# Reading a minibinder interface, one substitution at a time

The starting design is a 69-residue minibinder modelled against a dinitrogenase iron-molybdenum cofactor biosynthesis domain-containing protein from unclassified Deltaproteobacteria.

Target sequence: MNSNQGLHSNKDSLRRLKIAVPLFNERIAPHFGASSKVMLVEIKGGSVFQRTVRELGPGGAMDIARQLLNLKVGRLICGGIQRGCKEWLIHKGVSVLDNQKGSVKDLIENLIL

Starting binder: SEENELLFALSDEDIEEILKSPNPRKLKEKGDEIEYLFEGTAKGGRYEVRLTYDKKIKIPTIENIRRLN

Here is the predicted structure of the unmutated complex.
Amino acid sequence: MNSNQGLHSNKDSLRRLKIAVPLFNERIAPHFGASSKVMLVEIKGGSVFQRTVRELGPGGAMDIARQLLNLKVGRLICGGIQRGCKEWLIHKGVSVLDNQKGSVKDLIENLIL
Amino acid sequence: SEENELLFALSDEDIEEILKSPNPRKLKEKGDEIEYLFEGTAKGGRYEVRLTYDKKIKIPTIENIRRLN
């Protein structure tokens, strides 16, 4: 094995990624902040490792966004989101994929690469 | 509800601690899914975690966390 491959090794790619998907029933919530229930999808080594349903309370978009940071969410997949809230999350290092719709089950199946 | 507040307050580490409890109770098995109850201690209280394990894709889903007396 070439020792210089350590400089470009993906050993660090075993890092965990936590993806938040706001829920409304079994679907992606149409409006971020209007639903307090979130599916957390945890990915390790490119594969889904665990899913967790969390109830974040009815505090509104910015309150939920702050809680996602406290939960160490790295990516948000959601429906509509207010521009200010989206920009705030991006500034804090959260990847935001907005304007998504449909079944959360289907979304998660597509996350399994 | 009070149950929802407790979920909001628990960290990932708190949940992991509950899931370390021995002898989870199997509630039911339906198709490829098995439902379990874990009981454990976190943040000075006792909690129950309802977890569904999918045997086919081998992924657990934590469905609900409830504080016990």
């Amino acid at each position: 094995m070439n020792s210089n491959q350590g400089l470009h090794s993906n050993k660090d790619s075993l890092r965990r990624l936590k993806i938040a998907v706001p829920l409304f029933n079994e679907r992606i919530a149409p409006h971020f902040g209007a639903s307090s229930k979130v599916m957390l999808v945890e990915i390790k080594g490119g594969s889904v490792f665990q899913r967790t349903v969390r109830e974040l309370g009815p505090g509104g978009a910015m309150d939920i966004a702050r809680q996602l940071l406290n939960l160490k969410v790295g990516r948000l997949i959601c429906g509509g989101i207010q521009r200010g809230c989206k920009e705030w999350l991006i500034h804090k290092g959260v990847s935001v994929l907005d304007n998504q719709k449909g079944s959360v089950k289907d979304l998660i199946e597509n996350l399994i690469l | 509800s009070e149950e929802n507040e407790l979920l909001f307050a628990l960290s990932d580490e708190d949940i992991e601690e509950i899931l370390k409890s021995p002898n989870p109770r199997k509630l039911k098995e339906k198709g490829d899914e098995i439902e379990y109850l874990f009981e454990g201690t976190a943040k000075g209280g006792r909690y129950e975690v309802r977890l569904t394990y999918d045997k086919k894709i081998k992924i657990p889903t934590i469905e609900n966390i409830r504080r016990l007396n």

The binder's fourth strand, from Ile59 to Ile62, lies along a target strand, pairing backbone to backbone with Arg51 and Val53. The binder's first two helices and their connecting loop reach target Arg54, Leu56, Gln67 and Lys18.

All structures and outcomes here are computed, not measured. Each variant is compared with its parent, the best design up to that point. Substitutions are always in the binder.

## Variant 1

Asp12 forms a salt bridge with target Lys18, close to the like-charged Glu42. Pro60 and Ile62 pair with the target strand and rest against Gln50 and Thr52, respectively. What follows from Asp12 to Tyr, Pro60 to Tyr and Ile62 to Asn?

Prediction: The variant is expected to be a much weaker binder, and it cannot be placed reliably on the target. Losing a charge pair and altering the paired strand could both contribute.

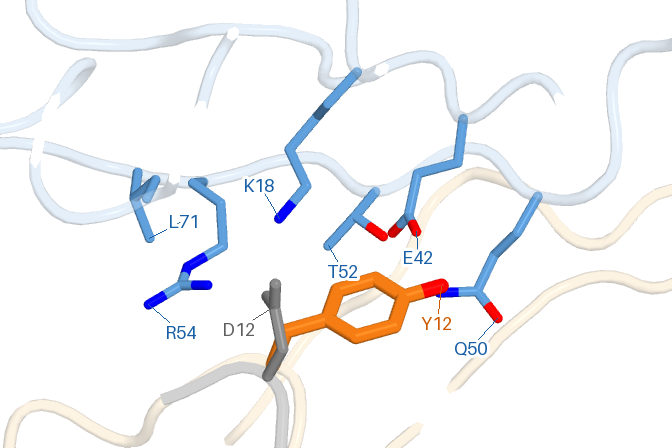
Asp12 to Tyr on the parent's pose, with the old side chain gray, the new one orange, and target residues including Lys18 and Glu42 blue. These views use one predicted model apiece and draw its polar contacts as dashes; some don't hold up in repeat predictions, and the text doesn't count them.

## Variant 2

Asn4 grazes target Glu55, Phe8 lies against Leu56 and Gln67, and Pro60 meets Gln50 and Arg51. How do Asn4 to Ser, Phe8 to Tyr and Pro60 to Tyr fare together?

Prediction: A much weaker binder is expected, with no dependable binding position. Tyr60 is shared with the previous variant, making it a suspect, but neither variant isolates it.

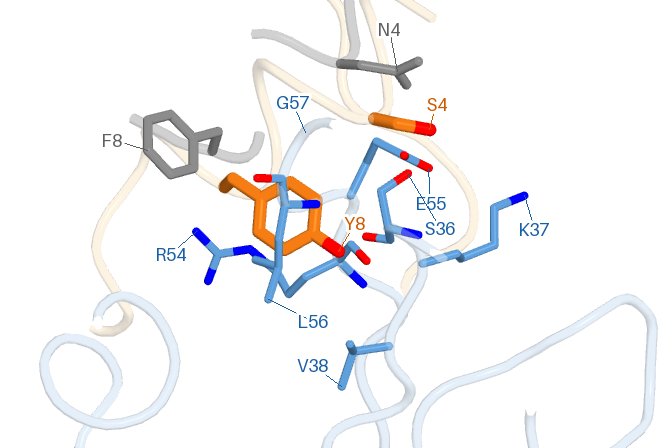
Phe8 to Tyr and Asn4 to Ser on the parent's pose, near target Arg54, Glu55 and Leu56.

## Variant 3

Asn64, in the fourth strand, has no lasting contact with the target. What does Asn64 to Ser do?

Prediction: Binding is expected to stay about the same. Serine also stays clear, so exchanging these small polar residues probably matters little.

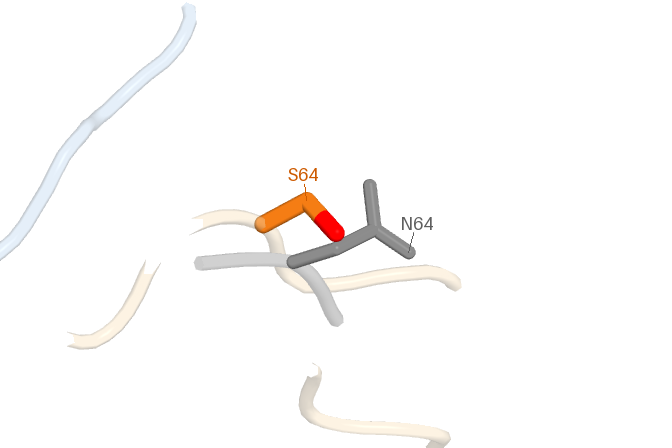
Asn64 to Ser, with no target residue close enough to show.

## Variant 4

Ile62 hydrogen-bonds through its backbone to target Arg51 and Val53, while its side chain rests on Thr52. What is the effect of Ile62 to Ala?

Prediction: This is expected to be a far weaker binder, and its placement becomes uncertain. Alanine keeps the backbone groups, but it offers less nonpolar surface and favors strands less, which may undermine the pairing.

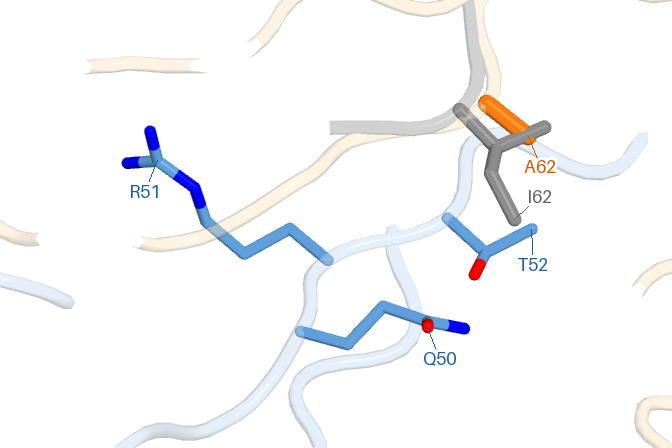
Ile62 to Ala on the parent's pose, beside target Gln50, Arg51 and Thr52.

## Variant 5

Phe8 touches target Leu56 and Gln67, the backbone of loop residue Leu10 bonds to Arg54, and Ile62 sits against Thr52. What comes of Phe8 to Leu, Leu10 to Ile and Ile62 to Met?

Prediction: The combination is expected to be a weaker binder, without a trustworthy pose. All three remain hydrophobic, which suggests that shape matters too, though the responsible substitution is unknown.

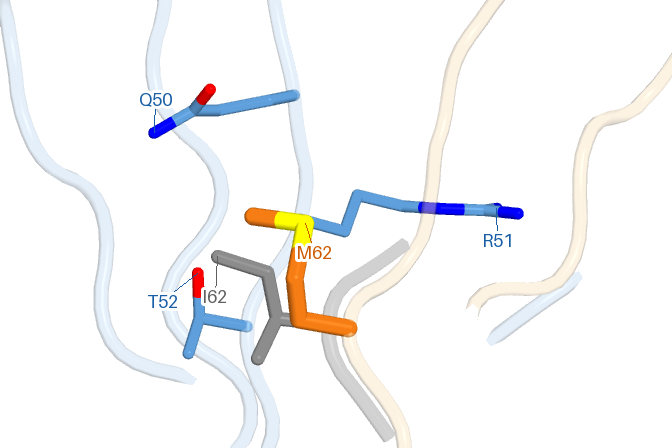
Ile62 to Met, beside target Gln50, Arg51 and Thr52.

## Variant 6

Asn23 lies in a loop and makes no regular target contact. How does Asn23 to Asp compare?

Prediction: Essentially no change in binding is expected. The new negative charge also finds no partner on the target.

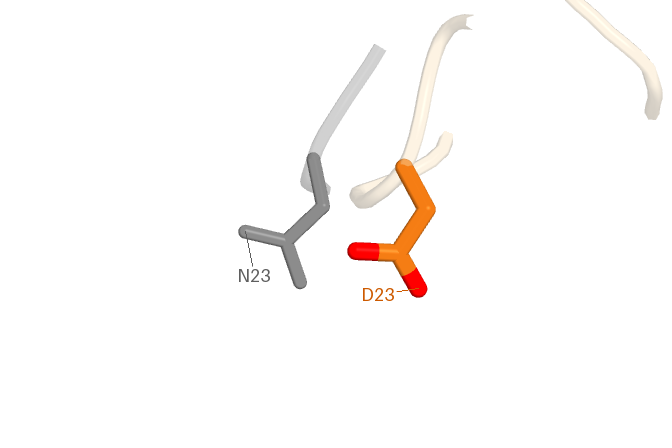
Asn23 to Asp, with no target residue in range.

## Variant 7

Phe8, in the first helix, presses its ring against target Leu56 and Gln67. What happens with Phe8 to Met?

Prediction: The variant is expected to be a stronger binder and becomes the parent. Methionine touches the same residues, and its flexible nonpolar chain may fit them better than a rigid ring.

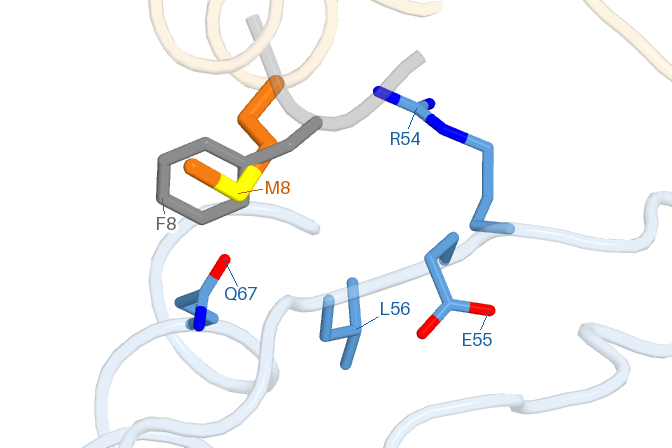
Phe8 to Met, with target Arg54, Glu55, Leu56 and Gln67.

## Variant 8

Ile62 still pairs with target Arg51 and Val53 and covers Thr52. What does Ile62 to His bring?

Prediction: Expect a much weaker binder, with no settled position on the target. A polar ring probably substitutes poorly for a branched aliphatic side chain here.

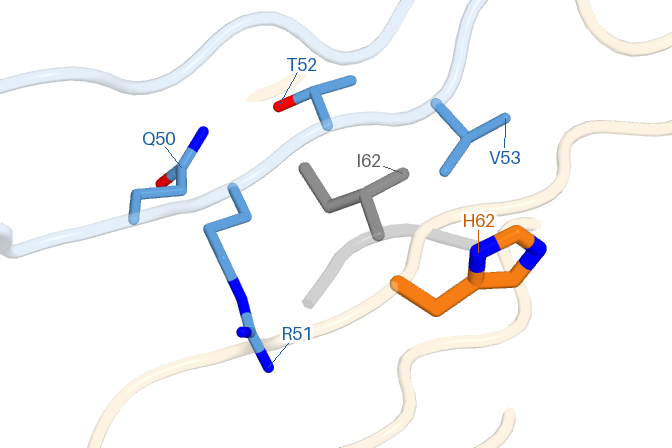
Ile62 to His on the parent's pose, along target Gln50 to Val53.

## Variant 9

Glu17, in the second helix, and Asn64 lack steady target contacts, whereas Ile62 meets Arg51, Thr52 and Val53. How do Glu17 to Asp, Ile62 to Val and Asn64 to Ser perform?

Prediction: Together they are expected to give a stronger binder, and all three are carried forward. Val62 keeps isoleucine's contacts, Asp17 and Ser64 remain off the interface, and binder Ile59 now also reaches target Ile112. Valine, which likewise branches at its beta carbon and favors strands, is a plausible contributor, but it is not tested alone.

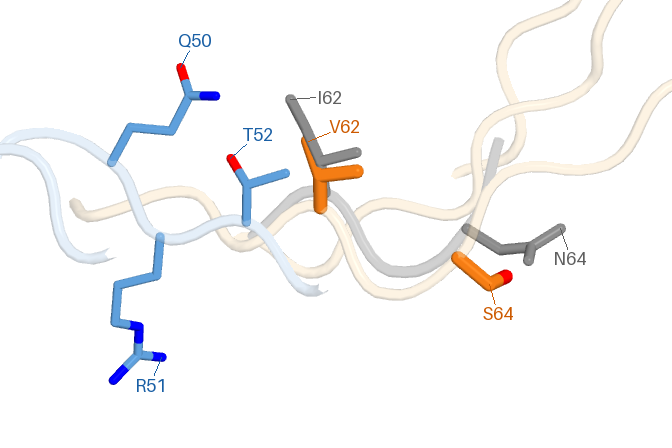
Ile62 to Val and Asn64 to Ser, with target Gln50, Arg51 and Thr52.

## Variant 10

Glu63, in the fourth strand, only brushes target Val53. What results from Glu63 to Leu?

Prediction: A far weaker binder is expected, and no reliable pose emerges. So light an original contact does not explain a loss this large.

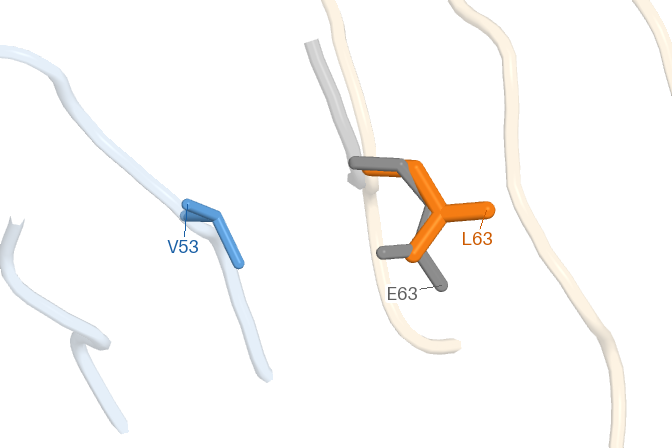
Glu63 to Leu, near target Val53.

## Variant 11

In the current parent, Met8 rests against target Leu56. What does Met8 to Glu do?

Prediction: This variant is expected to be a much weaker binder. Glu8 holds no steady contact, and binder Ile59 loses its contact with target Gln50, although binder Ile65 gains one with Arg54. A carboxylate is probably a poor neighbor for the nonpolar Leu56.

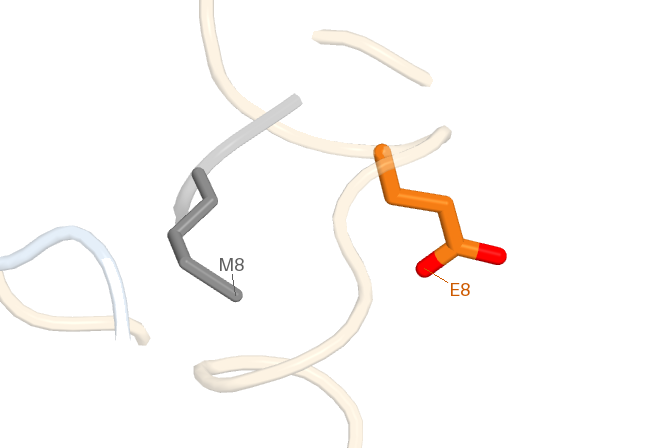
Met8 to Glu, with the parent laid onto the variant's pose and no target residue close enough to show.

## Variant 12

Ile15, in the second helix, leans against target Arg54. How does Ile15 to Gly fare?

Prediction: It is expected to be a far weaker binder, with its placement in doubt. Glycine removes the contacting side chain and may also loosen the helix.

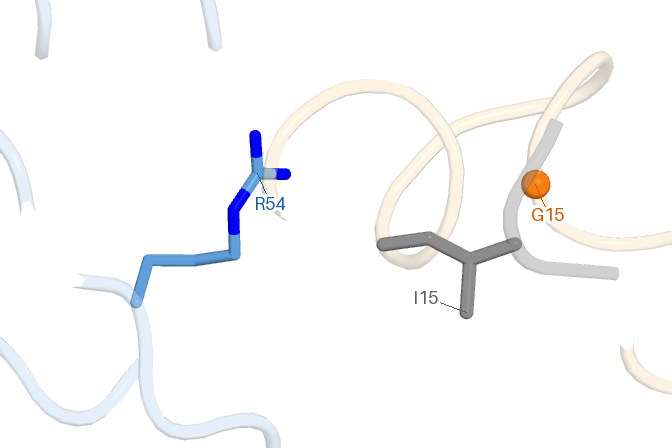
Ile15 to Gly on the parent's pose, near target Arg54.

## Variant 13

Leu10 hydrogen-bonds to target Arg54 through its backbone. What is the effect of Leu10 to Ile alone?

Prediction: A weaker binder is expected. The hydrogen bond survives, binder Met8 regains target Gln67, and binder Asp12 adds a salt bridge to Arg54, so the contacts do not account for the decline. Branching nearer the backbone may suit this loop less well.

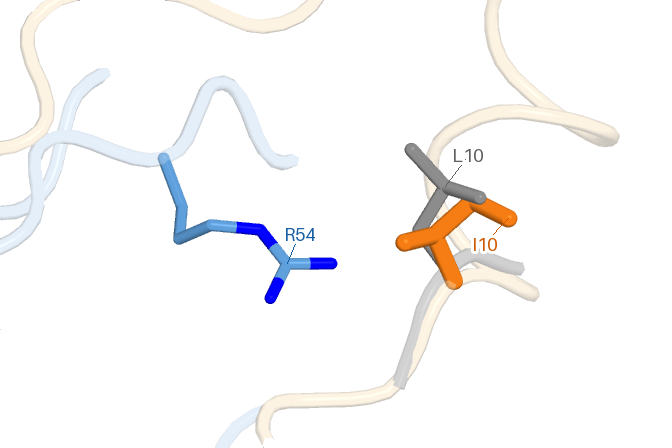
Leu10 to Ile, beside target Arg54.

## Variant 14

Ile15 supplies nonpolar contact to target Arg54. What follows from Ile15 to Val?

Prediction: The variant is expected to be a weaker binder. Valine only skims Arg54, though binder Met8 picks up target Gln67. Being one carbon shorter, valine probably covers less of the arginine.

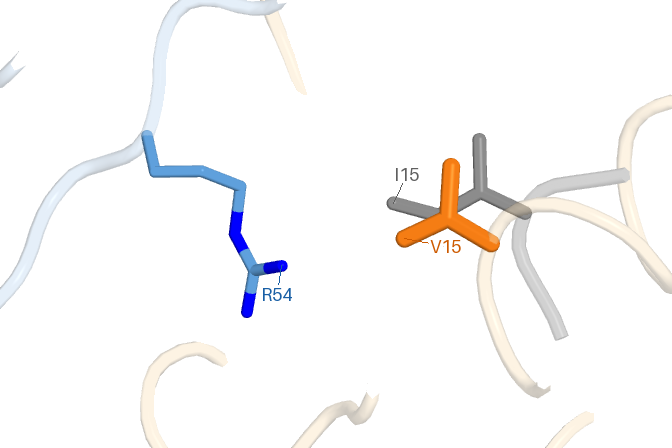
Ile15 to Val, beside target Arg54.

## Variant 15

The parent retains Ile15 against target Arg54. What about Ile15 to Asn?

Prediction: Here a much weaker binder is expected, with no convincing pose. Together with glycine and valine, this suggests that the position needs both reach and nonpolar character.

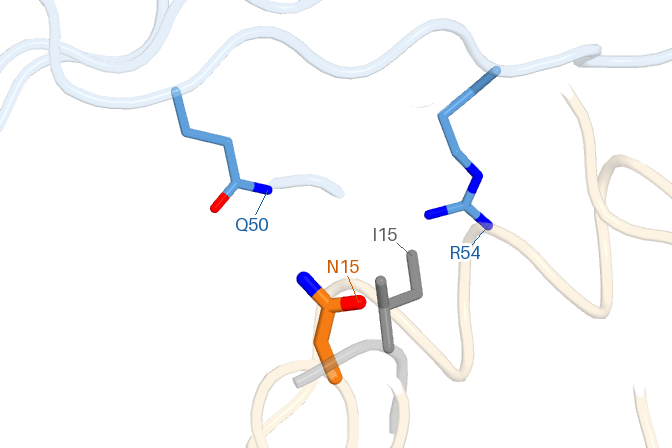
Ile15 to Asn on the parent's pose, near target Gln50 and Arg54.

## Variant 16

Leu7, in the first helix, makes a backbone hydrogen bond to target Arg54. What does Leu7 to Val do?

Prediction: This is expected to be a stronger binder, and it becomes the parent. Val7 has only marginal contact with Arg54, which now bonds to the backbone of binder Met8. The smaller side chain may let the helix settle more favorably.

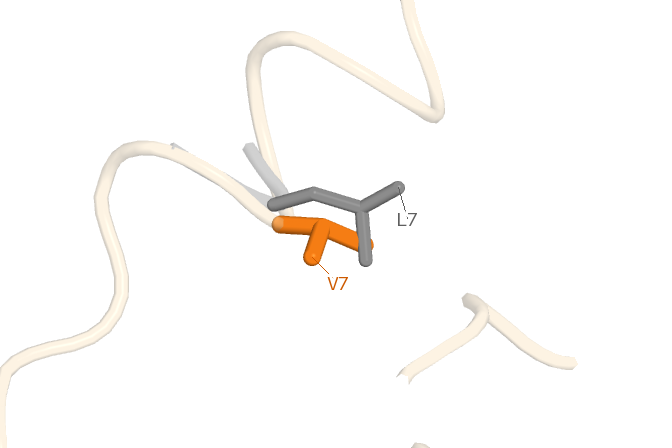
Leu7 to Val, with no target residue near enough to draw.

## Variant 17

Glu13, in the second helix, has no persistent target contact. How does Glu13 to Gln compare?

Prediction: It is expected to bind about as well as the parent, which is retained. Gln13 also stays off the target, so this charge seems to matter little.

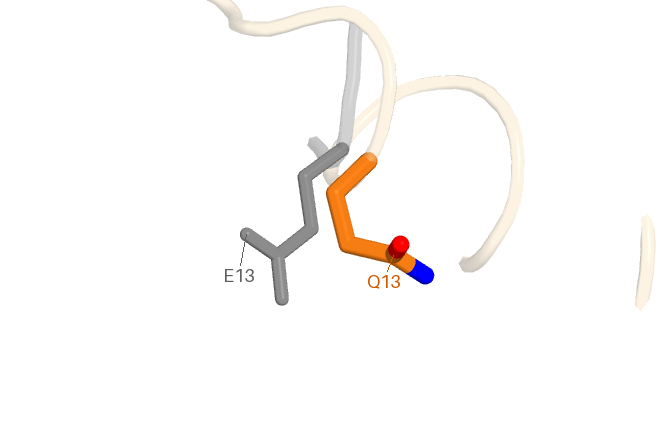
Glu13 to Gln, with no target residue nearby.

## The final design

The best design overall is variant 16, which carries Leu7 to Val, Phe8 to Met, Glu17 to Asp, Ile62 to Val and Asn64 to Ser. It is expected to be a much stronger binder than the starting design, and its interface is modelled with confidence.

Final binder: SEENELVMALSDEDIEDILKSPNPRKLKEKGDEIEYLFEGTAKGGRYEVRLTYDKKIKIPTVESIRRLN

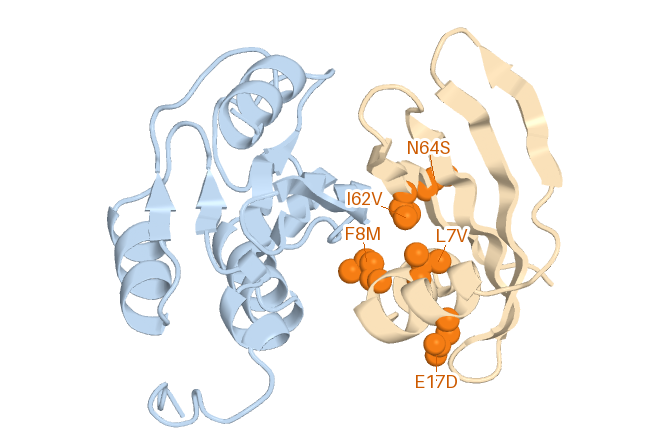
The final complex, with the target pale blue, the binder pale orange and the substituted side chains as orange spheres.

## What this target wants

The predictions favor a binder strand paired with target Arg51 and Val53. Along it, Ile59 meets target Val48 and Gln50, Pro60 meets Gln50, and Thr61 hydrogen-bonds to Arg51. Position 62, against target Thr52, does best with a beta-branched hydrophobic residue, valine or isoleucine.

Target Arg54 is the other focus, bonding to the backbone of binder Met8 and Leu10 and touching Ile15. The favored side chains are valine at 7, flexible nonpolar methionine at 8 against target Leu56 and Gly57, leucine at 10 and isoleucine at 15. Binder Asp12 keeps its salt bridge to target Lys18, though its value is never tested alone.

The predictions argue against alanine or histidine at 62, glutamate at 8, isoleucine at 10, smaller or polar residues at 15, and leucine at 63. Tyrosine at 60 is suspect only from combined substitutions. Conservative polar changes at 13, 23 and 64 make little predicted difference.